A lysine on one of the target's helices lay at the centre of this binding site, with a loop of the binder draped around it. The target was the putative RNase MJ0125 from Methanocaldococcus jannaschii, and its partner was an 83-residue helical minibinder. All structures and outcomes here were predicted by computer, and none was tested experimentally.

Target sequence: MPKRDIKAFLYDILSYMDDIINFTKDMDYEEFINNKAIKYAVIRCLEVIGEAVKKIPKDIREKYPHIPFKELAGMRDKLIHQYFGVDYLTVWETAKYEIPEIKKEFEKIIKDLEEK

Starting binder: PSWAVKLVVTRALRRLARAGGFTRAEALASLATLIEEYERDMADVGDQGPSPTKFSDELVQEAIDLLDELIRTEYRPYYRRAA

A model of the two together, with the target as the first chain:
Amino acid sequence: MPKRDIKAFLYDILSYMDDIINFTKDMDYEEFINNKAIKYAVIRCLEVIGEAVKKIPKDIREKYPHIPFKELAGMRDKLIHQYFGVDYLTVWETAKYEIPEIKKEFEKIIKDLEEK
Amino acid sequence: PSWAVKLVVTRALRRLARAGGFTRAEALASLATLIEEYERDMADVGDQGPSPTKFSDELVQEAIDLLDELIRTEYRPYYRRAA
Repeated sequence: MPKRDIKAFLYDILSYMDDIINFTKDMDYEEFINNKAIKYAVIRCLEVIGEAVKKIPKDIREKYPHIPFKELAGMRDKLIHQYFGVDYLTVWETAKYEIPEIKKEFEKIIKDLEEK
Repeated sequence: PSWAVKLVVTRALRRLARAGGFTRAEALASLATLIEEYERDMADVGDQGPSPTKFSDELVQEAIDLLDELIRTEYRPYYRRAA
């Protein structure tokens, strides 16, 4: 993937992370679990992020070993079980507490690419 | 600490704090459970990055050390001494 395409791709991933942050802002878990629209929106964003991360070139993923690419790539299968439904606690923890930290790490990739 | 270590430790402590608090034994039991879940989840992901598939003894010790650090700091209000 060319560098220009990689930056645009990373900005798309960051946009989904921003959406998650905004959806869960000023919200607690009880409010989250009782809001079907927000639950579906967050789950969809997480699924899209997980699939998008798999398309980041392996050499880029290896340069940033502190970024949880493997965990993100497994996101869809971890959160959604065909027979048991959605693990909403894990969805909430990922969205509320983990995505904001991961976003900071993805921003560092973009900064590095811009400083070429 | 690696993301894997931070993930399992912070999930363990956050869940126990949400439930009202915890002893160190409860935190270690929750950590062990979350490490097992992490390993199960990572078994099927494939070569998507440098994160571990299994916790080595060294990673387990890093997790215990981080857990103890967070019990003394961020999670101090939720920590109960064993009776």

That lysine, the target's Lys70, met Met42 from the binder's second helix and Val45, Gln48, Ser51 and Thr53 from the following loop. The binder's first helix placed Trp3, Leu7 and several arginines against a largely acidic surface nearby. Each mutant was made from the template, meaning the best design up to that point, and compared with it.

In comparison to the starting template, the binder carrying p.Arg14Val and p.Pro50Leu showed a large loss of predicted affinity. Binder Arg14, in the first helix, had rested against target Tyr97, and loop residue Pro50 against target Pro65. The mutant could not be placed reliably. Shortening the arginine or freeing a backbone stiffened by proline might each have contributed.

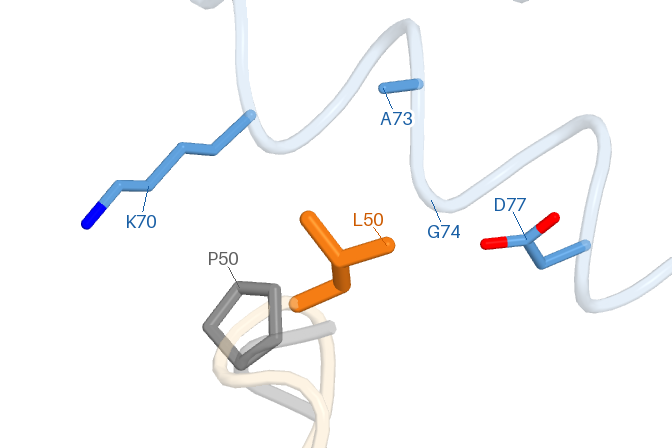
Substitution p.Pro50Leu is shown with the old binder overlaid on the new pose, the old side chain gray, the new one orange, and target Lys70, Ala73, Gly74 and Asp77 blue. These views use one predicted model apiece and draw its polar contacts as dashes; the text follows the consensus of the predictions, so the two can differ.

With p.Ala29Arg and p.Val45Ser, the binder was predicted to bind far less tightly. Its Ala29, in the second helix, had made no lasting target contact, whereas Val45 had leaned on target Lys70. No dependable binding mode emerged. Serine would offer less nonpolar surface to the lysine's carbon chain, although the added arginine could also have been responsible.

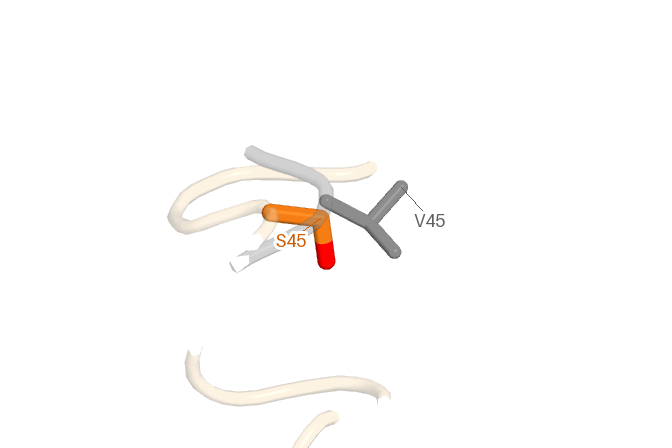
Substitution p.Val45Ser is shown with the old binder overlaid on the new pose and no target residue near enough to draw.

The next mutant combined p.Arg11His and p.Ser51Trp, and its computed affinity was sharply lowered. Binder Arg11 had formed a salt bridge with target Glu98 and a hydrogen bond to Thr94, while binder Ser51 had hydrogen-bonded to target Glu71. The new pose was uncertain, but a shorter, mostly neutral histidine and a bulky tryptophan seem poor replacements in those polar roles.

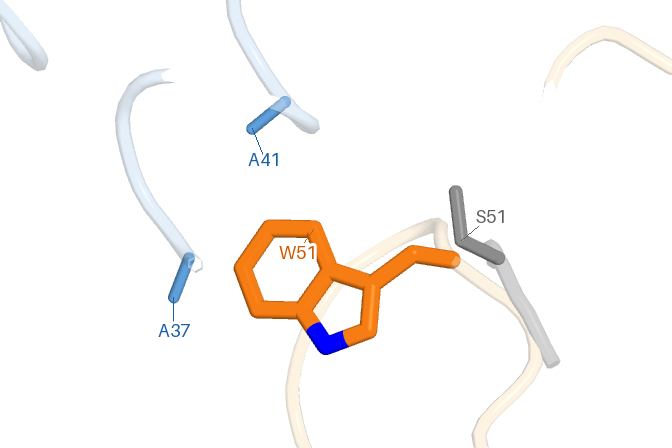
Substitution p.Ser51Trp is shown near target Ala37 and Ala41, with the old binder overlaid on the new pose.

The pair p.Val45Tyr and p.Pro52Glu was worth a look, because it severely impaired modelled binding. Both loop positions had bordered target Lys70, the valine firmly and the proline only glancingly. A large ring may have crowded the loop, or losing proline may have loosened it; without a trustworthy pose, neither idea could be checked.

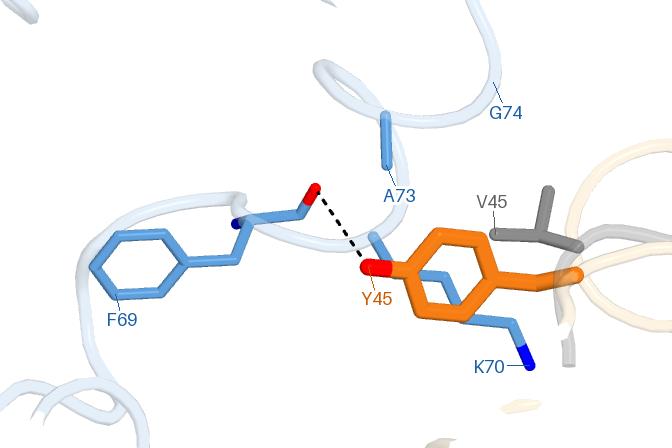
Substitution p.Val45Tyr is shown with target Phe69, Lys70, Ala73 and Gly74.

For the p.Gln48Met and p.Thr53Ser mutant, predicted binding was stronger than that of the template. Binder Gln48 had touched target Lys70 and Ala73, with a backbone hydrogen bond to Arg61. Methionine kept these and also settled against target Val53, Lys54, Arg61 and Phe69. Binder Ser53 preserved the hydrogen bond to Lys70, and binder Asp47 gained a backbone hydrogen bond to Arg61. A flexible, nonpolar side chain plausibly suited this pocket of hydrophobic groups and long carbon chains, though neither substitution was tried alone. Both were carried forward.

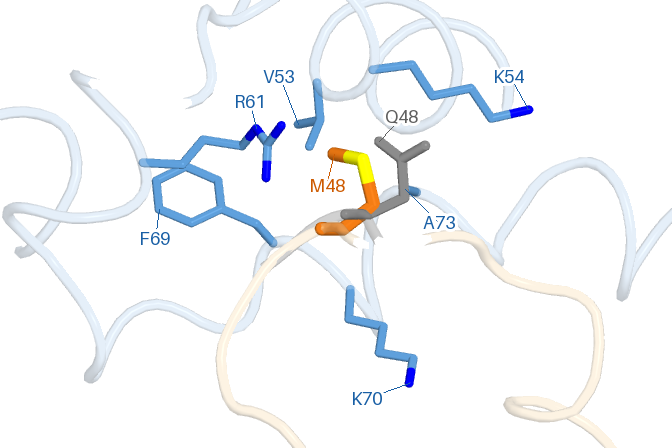
Substitution p.Gln48Met is shown among target Val53, Lys54, Arg61, Phe69, Lys70 and Ala73.

Compared with this new template, the binder carrying p.Pro1Leu and p.Gly46Ser showed a slight loss of predicted affinity. Position 1 still had no lasting target contact, and loop position 46 still only grazed target Lys70. Elsewhere, binder Arg18 reached target Glu30 and binder Val45 reached target Gly74. However, binder Arg11 lost a salt bridge to target Glu93, and binder Asp47 let go of target Lys58 and Arg61, which may have outweighed those gains.

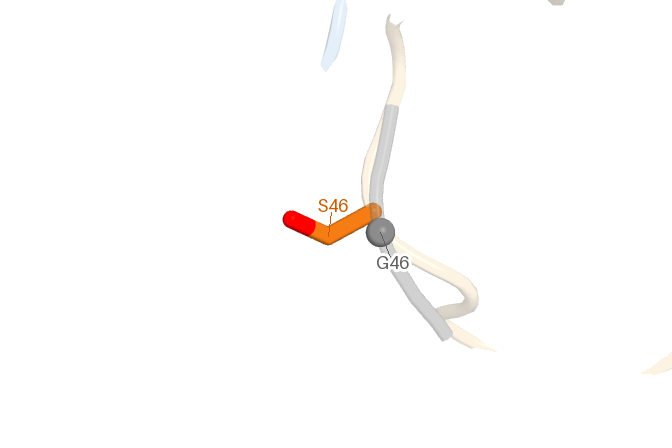
Substitution p.Gly46Ser is shown with no target residue near enough to draw.

With p.Trp3Asp and p.Tyr38Asp, the binder was expected to bind much less tightly. Its Trp3 had nestled among target Pro68, Glu71, Glu98, Glu101 and Ile102, and its Tyr38, in the second helix, had hydrogen-bonded to Glu71. No convincing complex formed. The aspartates removed broad aromatic surfaces and probably brought repulsion to an already acidic patch.

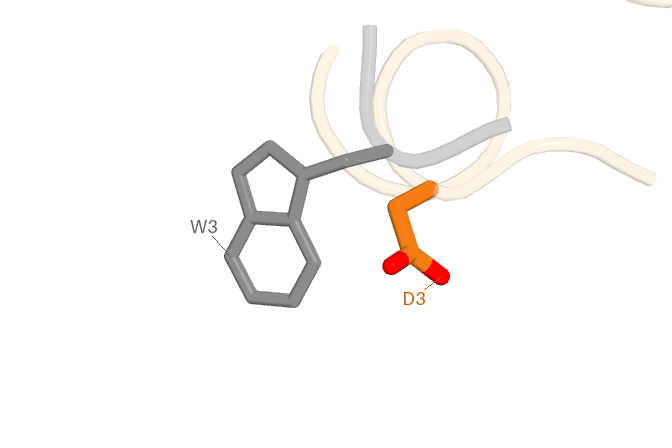
Substitution p.Trp3Asp is shown with the old binder overlaid on the new pose and no target residue within drawing distance.

When p.Asp41Trp and p.Met48Asn were introduced, computed affinity fell far below the template's. Binder Asp41, in the second helix, had lain against target Lys78, and binder Met48 had occupied the pocket by target Val53 and Phe69. The mutant's placement was unreliable. Asparagine was probably too short and polar for that pocket, and tryptophan removed a negative charge beside a lysine.

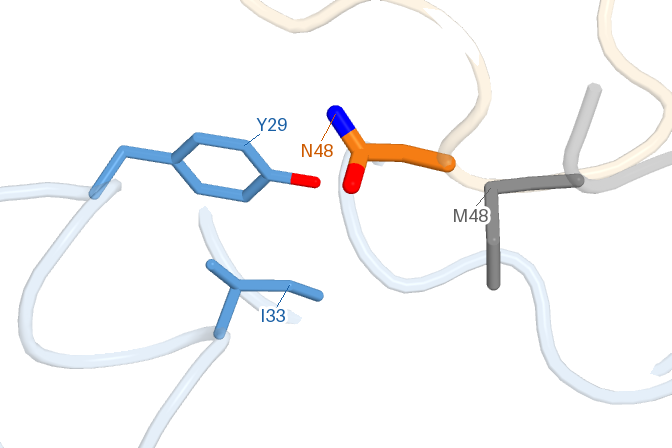
Substitution p.Met48Asn is shown near target Tyr29 and Ile33, with the old binder overlaid on the new pose.

The pair p.Asp47Glu and p.Ser53Asp deserved a look, because it hardly moved predicted binding. Binder Glu47 kept the salt bridge to target Lys58 but lost the backbone bond to Arg61, while binder Asp53 turned the hydrogen bond with target Lys70 into a salt bridge. Target Glu101 gained a salt bridge with binder Lys6 and lost contact with binder Trp3, and binder Met48 slipped off target Lys54. These exchanges apparently cancelled, and the template stayed.

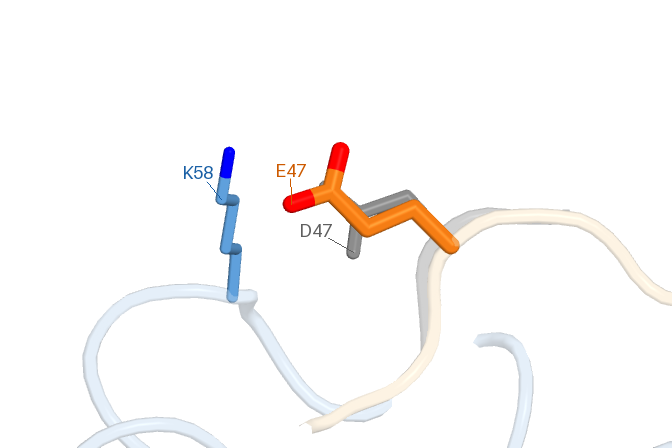
Substitution p.Asp47Glu is shown with target Lys58.

The p.Glu36Ala and p.Ile64Glu mutant was assessed next, and its modelled binding was stronger than the template's. These positions, in the binder's second and third helices, had no steady contact with the target before or after, so the contacts did not explain the gain. Both substitutions entered the template.

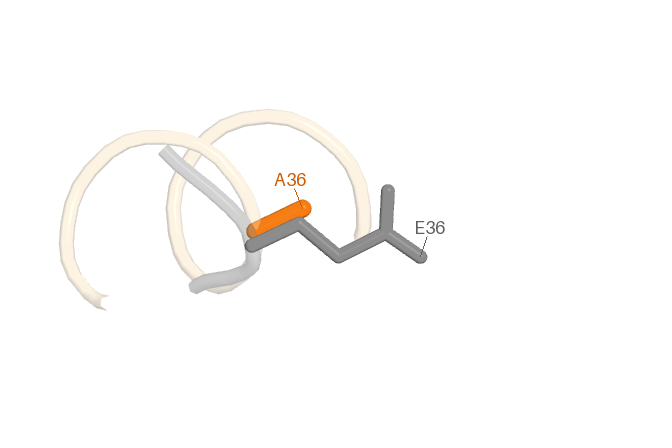
Substitution p.Glu36Ala is shown with no target residue close enough to appear.

Against that template, the binder carrying p.Trp3Lys and p.Arg11Asn showed a large loss of predicted affinity. Binder Trp3 had covered the patch around target Pro68 and Ile102, and binder Arg11 had bridged target Glu93 and Glu98. No reliable pose remained. Mutants with either charge at position 3 had now fared badly, suggesting that the ring's packing mattered, although each carried another substitution.

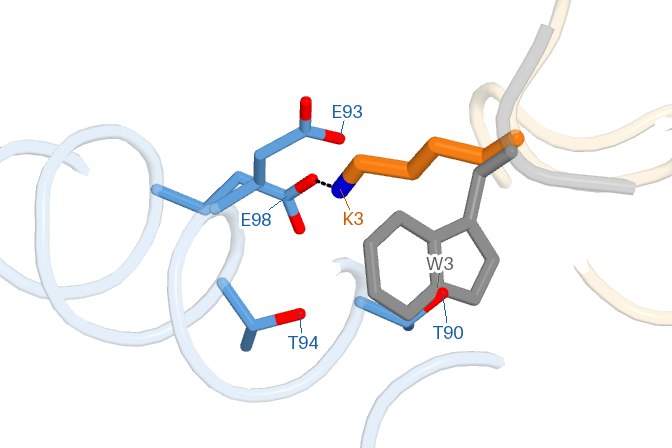
Substitution p.Trp3Lys is shown near target Thr90, Glu93, Thr94 and Glu98, with the old binder overlaid on the new pose.

With p.Arg15Tyr and p.Met48Asp, the binder was predicted to hold the target far less tightly. Its Arg15, in the first helix, had touched target Leu89, hydrogen-bonded to Thr90 and formed a salt bridge with Glu93. The new contacts were too uncertain to read. Tyrosine cannot supply that salt bridge, and aspartate would presumably be costly to bury where methionine had sat.

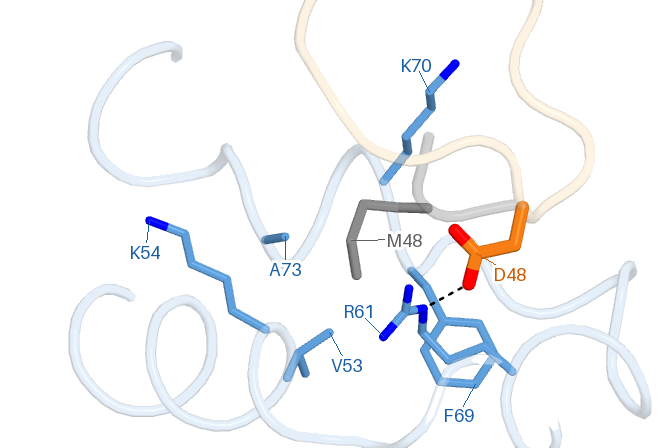
Substitution p.Met48Asp is shown with target Val53, Lys54, Arg61, Phe69, Lys70 and Ala73.

Next came p.Thr10Lys and p.Thr33Glu, which slightly raised computed affinity relative to the template. Neither threonine had consistently touched the target. Binder Lys10, in the first helix, now brushed target Glu101, while Glu33, in the second, stayed clear. Binder Glu37 also came near the like-charged target Asp87. Attraction between the lysine and the acidic surface may have helped, but the contacts offered little evidence. Both substitutions were kept.

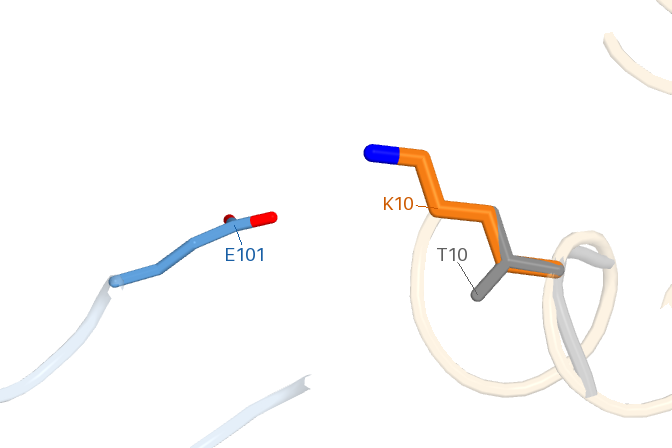
Substitution p.Thr10Lys is shown with target Glu101.

The combination of p.Met48Trp and p.Ser51His merited attention, because it impaired predicted binding. Tryptophan stayed in the pocket but lost target Phe69 and the backbone bond to Arg61. Histidine traded the hydrogen bond to target Glu71 for bonds to the backbone of Pro65 and Ile67. Binder Lys10, Arg14 and Arg18 gained salt bridges, while binder Asp47 lost its bridge to target Lys58. The larger side chains may have unseated the loop.

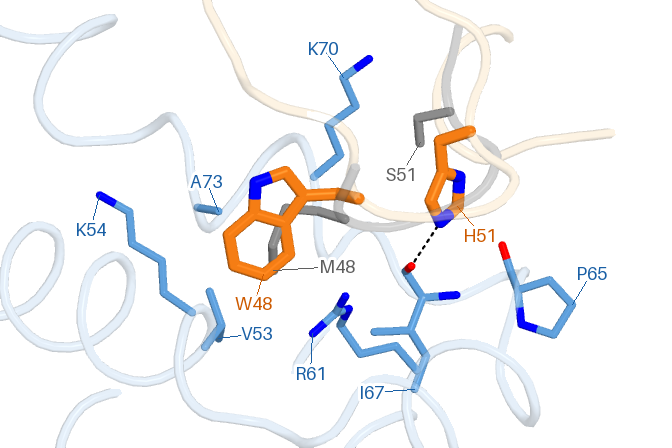
Substitutions p.Met48Trp and p.Ser51His are shown with target Val53, Lys54, Arg61, Pro65, Ile67, Lys70 and Ala73.

For the p.Met42Thr and p.Gly46Glu mutant, modelled binding was far weaker than the template's. Binder Met42 had spanned target Lys70 and Glu71, but threonine reached only Lys70. Binder Glu46 gained a backbone hydrogen bond to that lysine, and Val45 gained contact with target Ala73 and Gly74. Meanwhile, binder Asp47 lost target Lys58 and binder Met48 lost target Val53, suggesting an unfavorable shift of the loop.

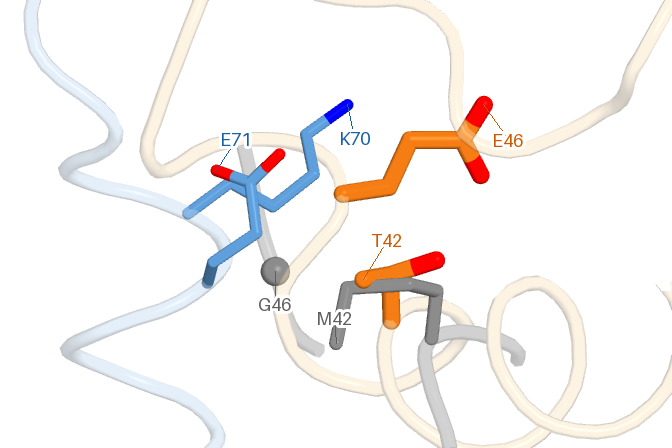
Substitutions p.Met42Thr and p.Gly46Glu are shown with target Lys70 and Glu71.

In comparison to the template, the binder carrying p.Lys10Asn and p.Arg14Leu showed a steep loss of predicted affinity. Position 10 gave up its faint contact with target Glu101, while leucine still lay against target Tyr97. Binder Arg11, Asp47 and Met48 lost contacts with target Glu93, Lys58 and Phe69, respectively. Both mutants lacking Arg14 fared poorly, consistent with a need for positive charge facing this acidic surface, though neither isolated it.

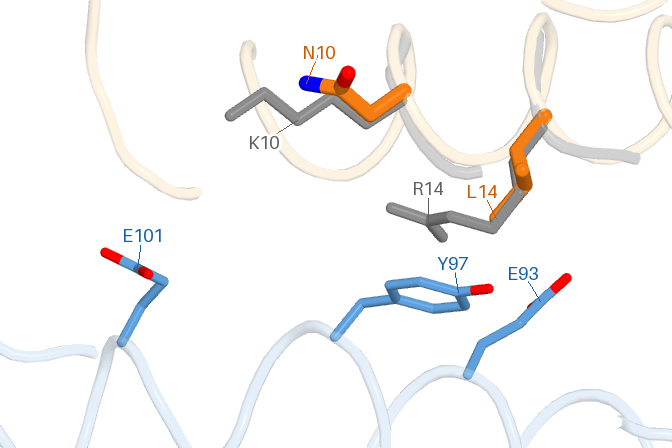
Substitutions p.Arg14Leu and p.Lys10Asn are shown with target Glu93, Tyr97 and Glu101.

With p.Ser30Leu and p.Pro50Ser, the binder was predicted to bind about as tightly as before. Its position 30, in the second helix, remained off the interface, and Ser50 met target Pro65 as proline had, although binder Met48 lost target Phe69. Proline therefore seemed dispensable here, pointing to leucine's bulk or the loss of Arg14 as likelier explanations for the first mutant. The template was unchanged.

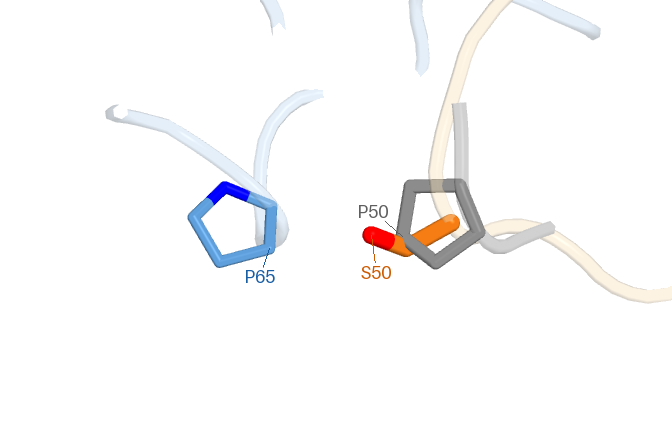
Substitution p.Pro50Ser is shown with target Pro65.

The best design overall carried p.Thr10Lys, p.Thr33Glu, p.Glu36Ala, p.Gln48Met, p.Thr53Ser and p.Ile64Glu. Its predicted binding was far better than that of the starting binder, and its interface was modelled with moderate confidence.

Final binder: PSWAVKLVVKRALRRLARAGGFTRAEALASLAELIAEYERDMADVGDMGPSPSKFSDELVQEAEDLLDELIRTEYRPYYRRAA

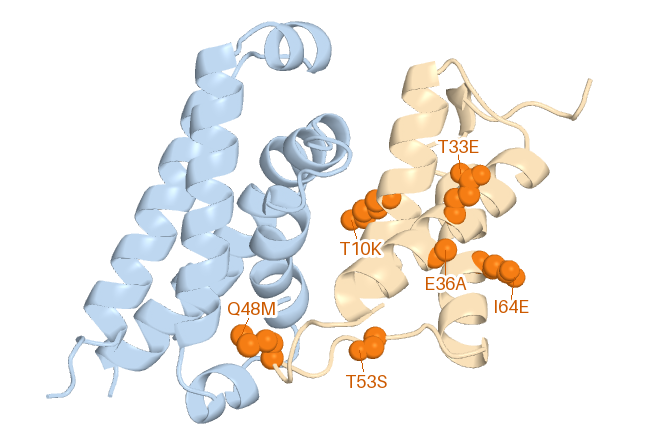
The whole final complex is shown with the target pale blue, the binder pale orange, and side chains that differ from the start as orange spheres.

Since substitutions always came in pairs, the lessons for single positions remain inferences. On the binder's first helix, the predictions favored a large aromatic at position 3, against target Pro68 and Ile102, and arginines at 11, 14 and 15, facing target Glu93, Tyr97 and Glu98. On the second helix, they favored keeping Tyr38 and the long, nonpolar Met42 by target Glu71, with Glu37 and Asp41 forming salt bridges to target Lys78.

In the loop, the predictions favored flexible, hydrophobic methionine at 48 for the pocket by target Val53 and Phe69, an acid at 47 for target Lys58, valine at 45, and small polar residues at 51 and 53 around target Lys70. They argued against charging position 3, stripping positive charge from the first helix, enlarging position 51, or putting a short polar or oversized side chain at 48.